# Side-chain recognition between a nanobody and bacterial thioredoxin

Target, a bacterial thioredoxin: MHMHDPHPYSYDVEEANFDERVVARSQDAPILLDIGAEWCAPCKVLGPHLERLAKEYSGKFLLAKVDADENMRIAGKHKVRGFPTVIAYSRGAEFDRFHSSQPDHFLRQFIDKLISHHQSGA

Starting nanobody: EVQLVESGGGLVQPGRSLTLSCAASGFTSSIVATGWYRQAPGKQRELVAAIQDGETLYADSVKGRFTISRDNAKNSIYLQMNSLRPEDTALYYCAAILSEDWNRKYWGQGTQVTVSS

The predicted pose of the binder on its target:
Amino acid sequence: MHMHDPHPYSYDVEEANFDERVVARSQDAPILLDIGAEWCAPCKVLGPHLERLAKEYSGKFLLAKVDADENMRIAGKHKVRGFPTVIAYSRGAEFDRFHSSQPDHFLRQFIDKLISHHQSGA
Amino acid sequence: EVQLVESGGGLVQPGRSLTLSCAASGFTSSIVATGWYRQAPGKQRELVAAIQDGETLYADSVKGRFTISRDNAKNSIYLQMNSLRPEDTALYYCAAILSEDWNRKYWGQGTQVTVSS
Repeated sequence: MHMHDPHPYSYDVEEANFDERVVARSQDAPILLDIGAEWCAPCKVLGPHLERLAKEYSGKFLLAKVDADENMRIAGKHKVRGFPTVIAYSRGAEFDRFHSSQPDHFLRQFIDKLISHHQSGA
Repeated sequence: EVQLVESGGGLVQPGRSLTLSCAASGFTSSIVATGWYRQAPGKQRELVAAIQDGETLYADSVKGRFTISRDNAKNSIYLQMNSLRPEDTALYYCAAILSEDWNRKYWGQGTQVTVSS
């Protein structure tokens, strides 16, 4: 196992900074909010995949990561019905979401739709 | 009322095996995620194994030795523990999350596993 590469396009989010780091920040860039948990086996597949895509996309979107075990209010607020749940934010609002681990082509298509949506100003 | 009841613990010699069982009852919704935790004296509770959507997760210290499984028809969760070591000595807890409330984790009362020569 190797340490993940640091990069400026992903970050952890907690209840105290959620409004600033996700809601407000999504005005400037589209954000994928990855809500998972330490006990969530599918999250261990999806998380590293999204990290690789965030690096590849070089700031065209940001990856915000939430550990639901530490941040239950965030999961409850978004009415999460399973982990992992990924929510696309643009301009302070949820644009779309998906559940479960997904193949690479799905993730790229989802991200590209979010980026296009954000760029349109909708 | 939701109940999780563990069984199968005991005193065993190093290198032997045990199967822990957890029977879940008292709900009409489904178990969406479940797992086993353990707590050794003087230590914090730690995740041992979890299962969700057919995916499994194991602590590094038990990988290759322990296997989690579930029987949805019986609402039962199992932990097969092989090649037991003294370091596996702990109170083992079953935990589950139900589809009606993802913010609430239900816990059993625990079953003791003691591995000693």

The site centred on the target's loop residue W39, flanked by helical A41, P42 and K44 and by loops bearing D69 and R81 to F83. Nanobody residues A33 (CDR1), A50 (CDR2), and I97, W102 and K105 (CDR3) gathered around W39, while Q52, E55 and L57 of CDR2 faced the helix. Numbering is sequential along each chain and follows no antibody scheme.

Nothing here was measured: the structures were predicted, and every binding outcome was inferred from them. Each mutant was made from, and compared with, the current lead, initially the starting nanobody.

## 1. A33Y and E55V

The mutant carrying A33Y and E55V was expected to be a weaker binder. Nanobody A33 had rested against target W39, and E55 against A41 and P42. Tyrosine may have crowded W39, but the mutant could not be placed reliably, and neither change was tested alone.

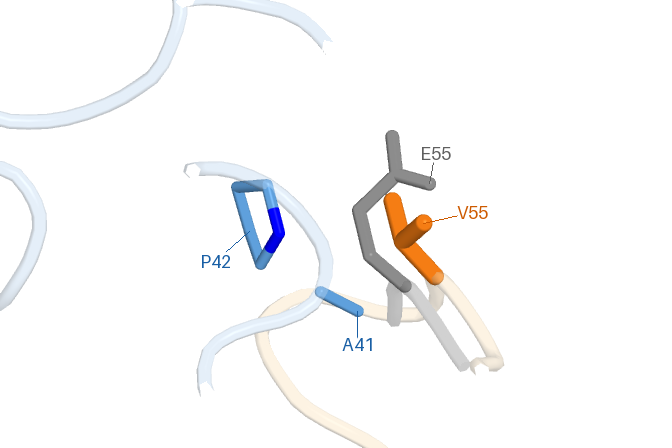
E55V beside target A41 and P42, with the old side chain gray, the new one orange and target residues blue. Only one of the repeated predictions is pictured each time, with dashes for its possible hydrogen bonds; the text follows the consensus of the predictions, so the two can differ.

## 2. L57M and W102D

Together, L57M and W102D were predicted to diminish binding. L57 had touched target A41 and K44, while W102 had lain against W39 and R81 to F83, hydrogen-bonding to the R81 backbone. The new geometry was uncertain, but a small, charged aspartate seemed a poor substitute for that broad indole ring.

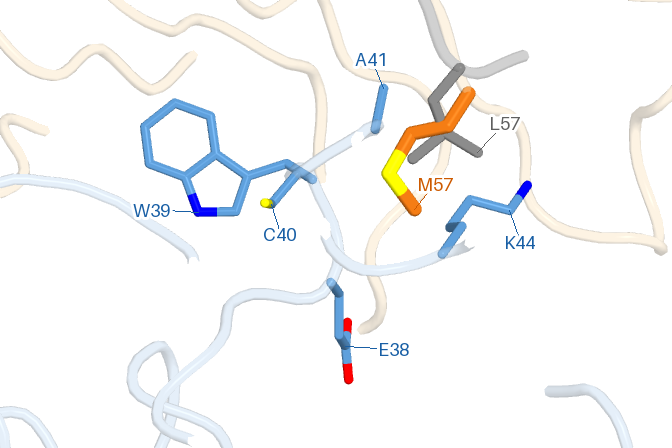
L57M with target E38, W39, C40, A41 and K44.

## 3. T56N and K105E

With T56N and K105E, the nanobody was less likely to bind, by the model. T56 in CDR2 had only grazed target A41, whereas K105 had leaned on W39 and formed a salt bridge with D69. Repulsion between glutamate and D69 was a plausible cause, although no dependable structure showed it.

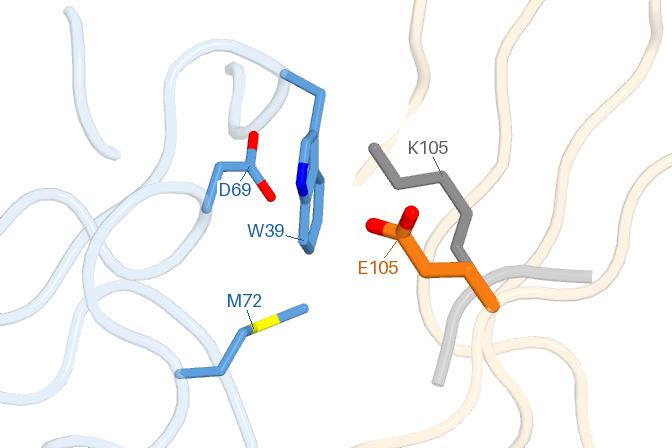
K105E, overlaid on the earlier design's pose, with target W39, D69 and M72.

## 4. A33Y and L57A

Pairing A33Y with L57A gave a binder expected to be weaker. No clear binding mode emerged. Tyrosine again added bulk where A33 had met target W39, and alanine removed much of the side chain that had reached A41 and K44. Either change could have accounted for the loss.

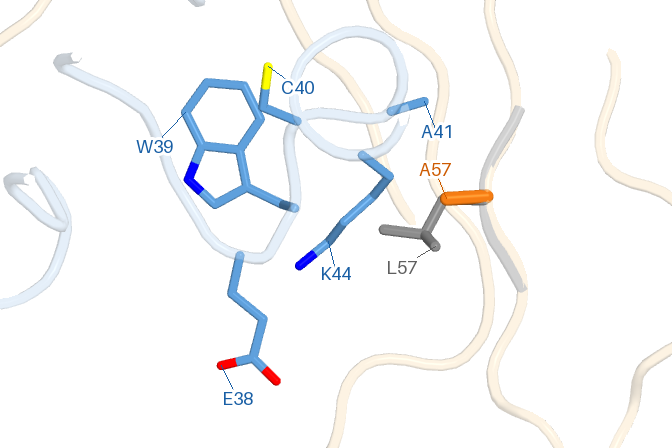
L57A, overlaid on the earlier design's pose, with target E38 to A41 and K44.

## 5. E55G and L57I

The changes E55G and L57I were predicted to diminish binding, so the starting nanobody remained the current lead. Both original residues had lain along the target helix at A41. Glycine offered no side chain for packing, and isoleucine's earlier branch may have fitted less well, but the new contacts were unresolved.

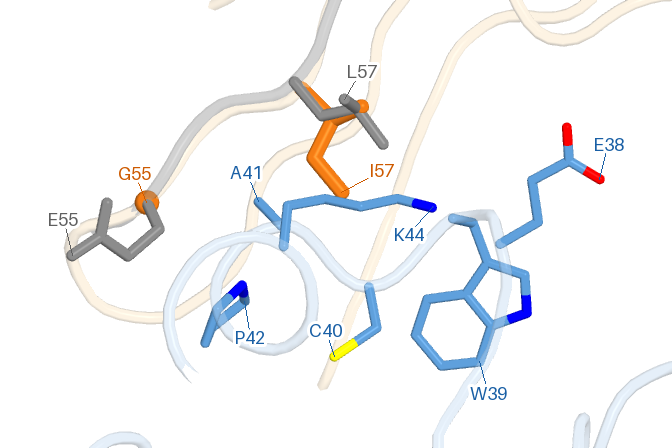
L57I and E55G, overlaid on the earlier design's pose, near target A41, P42 and K44.

## 6. N103Q and K105W

N103Q and K105W were predicted to boost binding, and this mutant became the current lead. In CDR3, Q103 merely brushed target M72, A75 and G76, as asparagine had. W105 kept contact with W39 but gave up the D69 salt bridge, and nanobody A50 lost its contact with W39. Aromatic packing between the tryptophans may have outweighed those losses, though the glutamine's share was unknown.

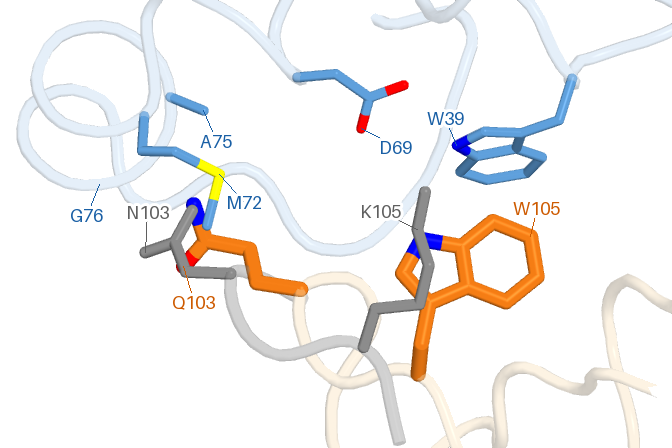
N103Q and K105W with target W39, D69, M72, A75 and G76.

## 7. A33K and E55R

By the model, A33K with E55R made the nanobody far less likely to bind. The complex was too uncertain to interpret directly. Lysine put a long, charged chain where a methyl group had met target W39, and arginine faced nonpolar A41 and P42. As with tyrosine, the result was consistent with limited room at position 33.

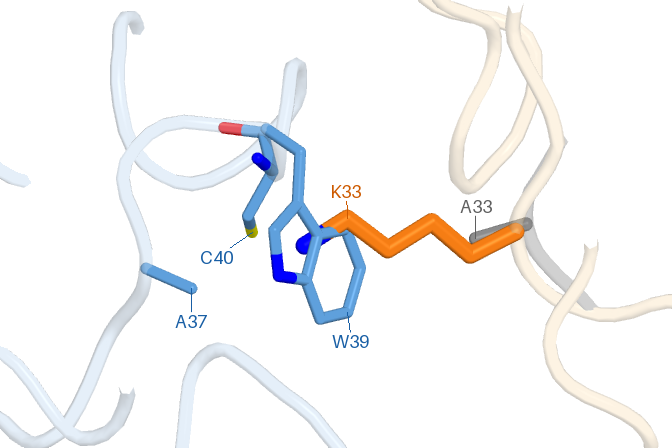
A33K, overlaid on the earlier design's pose, with target A37, W39 and C40.

## 8. W102H and Q103F

The mutant with W102H and Q103F was expected to be a much weaker binder. It had no trustworthy placement on the target. Histidine was probably too small to span target W39 and the R81 to F83 loop as tryptophan had. Q103 had made little contact to lose, but the effect of adding phenylalanine could not be separated here.

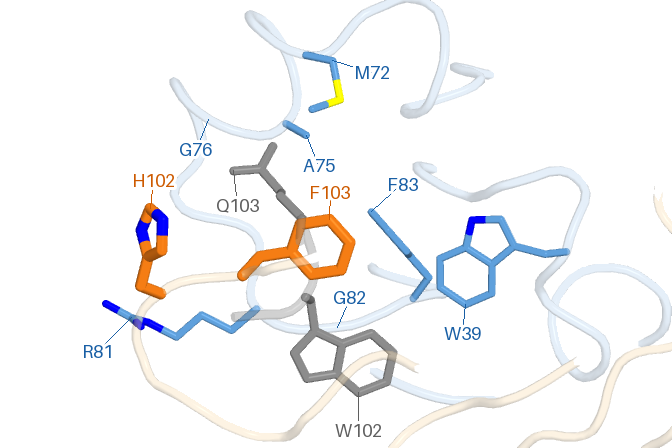
W102H and Q103F, overlaid on the earlier design's pose, near target W39, M72, A75 and R81 to F83.

## 9. D53N and W102Y

Combining D53N and W102Y was predicted to diminish binding sharply. D53 in CDR2 had lain against target P42; where the new residues sat was unclear. Tyrosine preserved aromatic character at 102 but lacked the indole's shape and NH group, the likely donor to the target's R81 backbone. An aromatic ring alone may therefore have been insufficient.

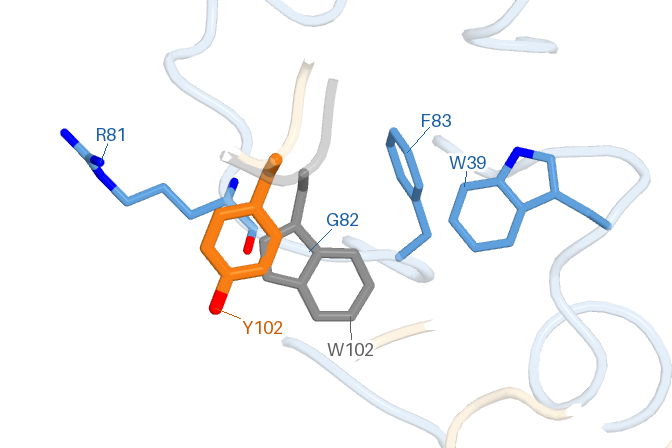
W102Y, overlaid on the earlier design's pose, with target W39, R81, G82 and F83.

## 10. E55I and Q103L

The mutant bearing E55I and Q103L was expected to be a stronger binder and became the current lead, retaining W105. I55 met target A41 and P42 as glutamate had, but without holding a charge against nonpolar surface. L103 settled against target A75 and F83, where glutamine had made only glancing contact nearby. Both changes plausibly improved the hydrophobic match, and neither could be credited alone.

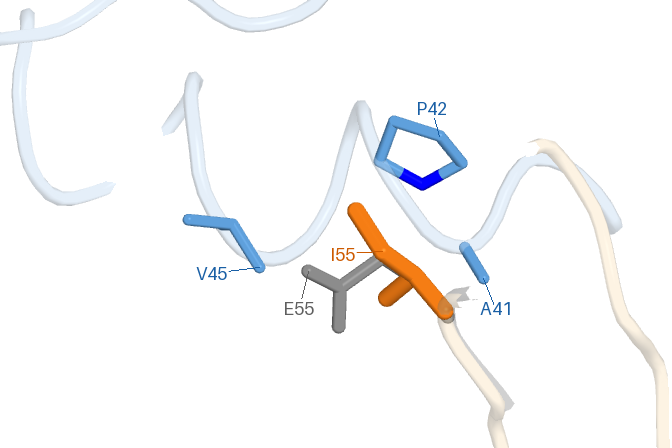
E55I with target A41, P42 and V45.

## 11. Q52H and L57A

Q52H and L57A left the nanobody much less likely to bind, by the model. Q52 had touched target P42 and hydrogen-bonded to the F83 backbone, while L57 in the current lead covered W39, A41 and K44. The mutant's arrangement was uncertain, but it may have lost both a polar anchor and hydrophobic cover.

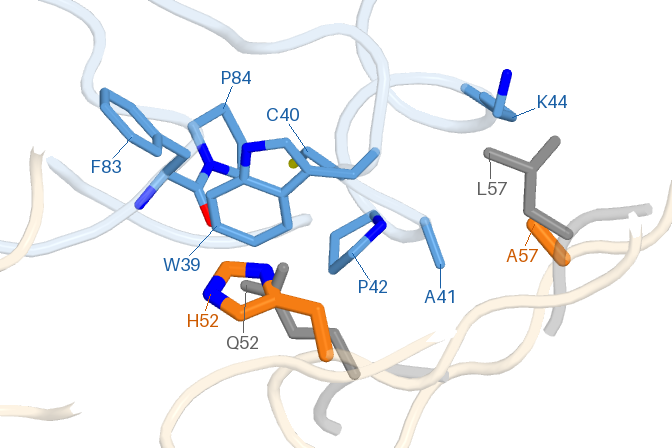
Q52H and L57A with target W39 to P42, K44, F83 and P84.

## 12. D53G and L103I

D53G together with L103I was predicted to diminish binding. D53 had by now only skimmed target P42, and glycine made no persistent contact. I103 still reached target F83 but lost A75, suggesting that shape mattered as well as hydrophobicity. Glycine may also have loosened CDR2.

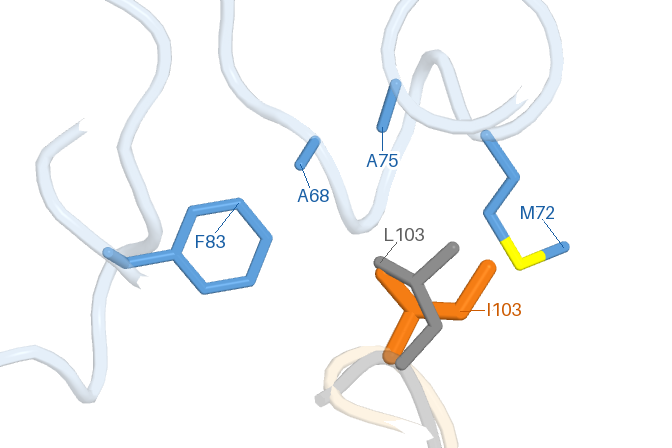
L103I with target A68, M72, A75 and F83.

## 13. Q52H and W105R

With Q52H and W105R, a far weaker binder was expected. H52 lay against target W39, C40 and F83, but lost glutamine's P42 contact and its hydrogen bond to the F83 backbone. R105 formed a salt bridge with target D69 while giving up the packing against W39. The new interactions apparently did not repay those lost.

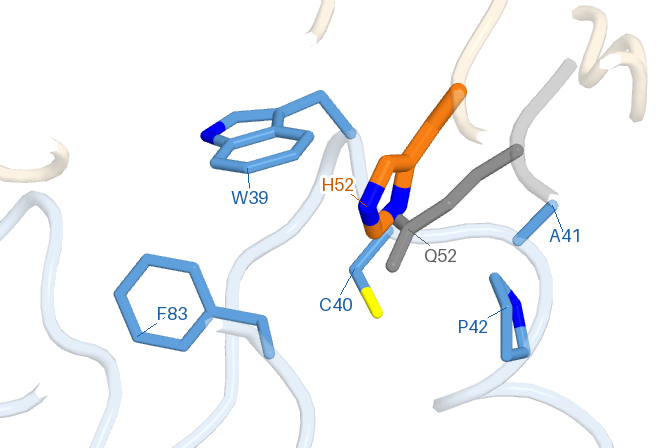
Q52H with target W39, C40, A41, P42 and F83.

## 14. Q52Y and L57Y

The changes Q52Y and L57Y were predicted to diminish binding greatly. Y52 kept the hydrogen bond to the target's F83 backbone and touched W39, C40, P42 and F83. Y57 retained target K44 and hydrogen-bonded to E38 but left W39 and A41, while nanobody L103 lost F83. The larger rings may have disturbed neighbouring packing, although the contacts did not fully explain so large a drop.

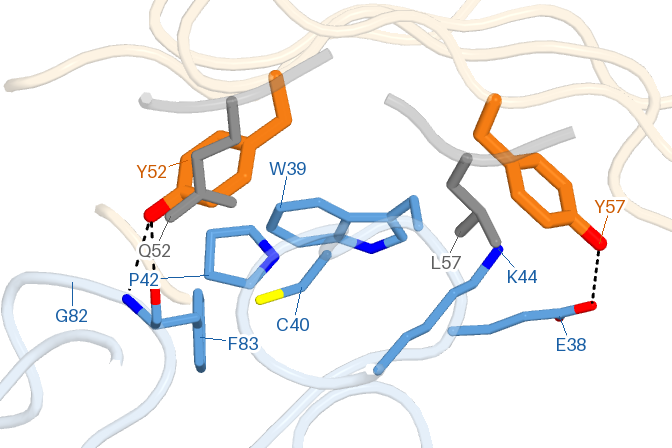
Q52Y and L57Y with target E38 to C40, P42, K44, G82 and F83.

## 15. L103F and W105K

L103F and W105K made the nanobody more likely to bind, by the model, and both were carried into the current lead. F103 kept target A75 and F83 and extended to M72. K105, the starting residue, lay against W39 and restored the D69 salt bridge, a combination that neither tryptophan nor arginine had achieved. Either change could have driven the gain. The fit of F103 here also pointed to W102H as the likelier liability in mutant 8.

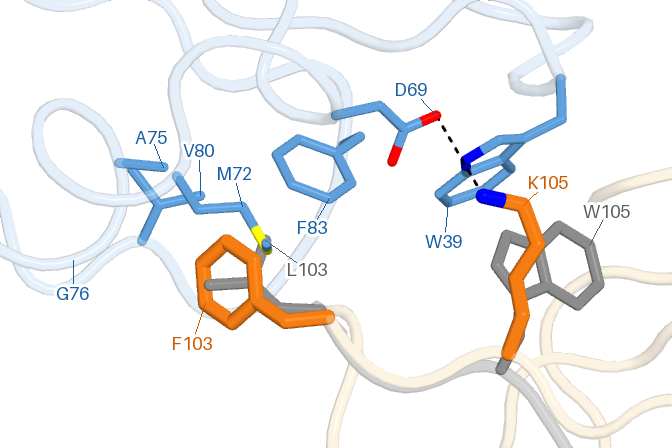
L103F and W105K with target W39, D69, M72, A75, G76, V80 and F83.

## 16. D53T and I55W

The mutant with D53T and I55W was expected to be a much weaker binder and was not kept. D53 had scarcely reached target P42, whereas I55 had sat against A41 and P42. Tryptophan may have been too bulky for that helical surface, but no reliable complex was available to check this.

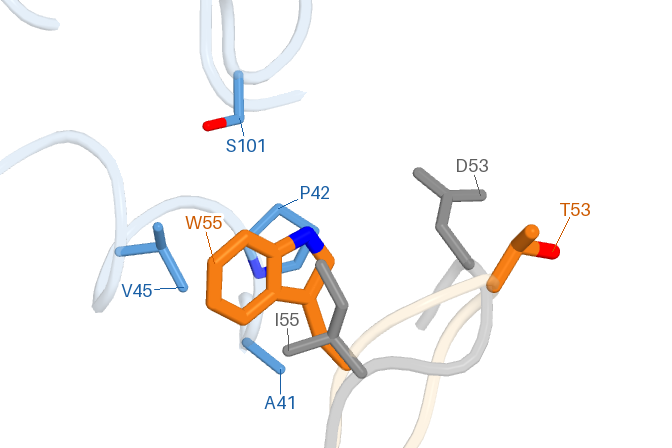
I55W and D53T, overlaid on the earlier design's pose, with target A41, P42, V45 and S101.

## The resulting interface

The best design overall was mutant 15: EVQLVESGGGLVQPGRSLTLSCAASGFTSSIVATGWYRQAPGKQRELVAAIQDGITLYADSVKGRFTISRDNAKNSIYLQMNSLRPEDTALYYCAAILSEDWFRKYWGQGTQVTVSS

It differed from the start only by E55I and N103F, yet was expected to be a far stronger binder, with a confidently predicted interface.

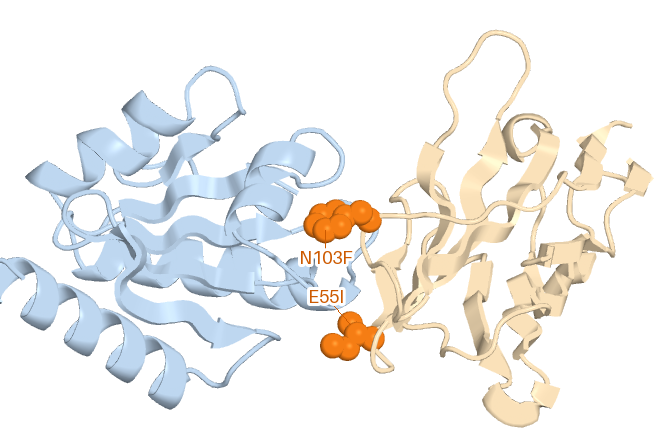
The whole final complex, with the target pale blue, the nanobody pale orange and side chains that differ from the start as orange spheres.

The predictions favored a binder that enclosed target W39 with a small A33, aliphatic L57 and I97, and a tryptophan at 102 that also hydrogen-bonded to the R81 backbone. At 105, lysine offered both W39 packing and a charge to pair with D69, though tryptophan was also accommodated. Glutamine at 52 linked target P42 and the F83 backbone. On either side, nonpolar residues were preferred: isoleucine at 55 against target A41 and P42, and phenylalanine at 103 against M72, A75 and F83.

The predictions disfavored mutants with large residues at 33, rings at 52, tryptophan at 55, glutamate or arginine at 105, or any tested replacement of L57 or W102. Because the changes always came in pairs, these preferences for individual positions remained inferences.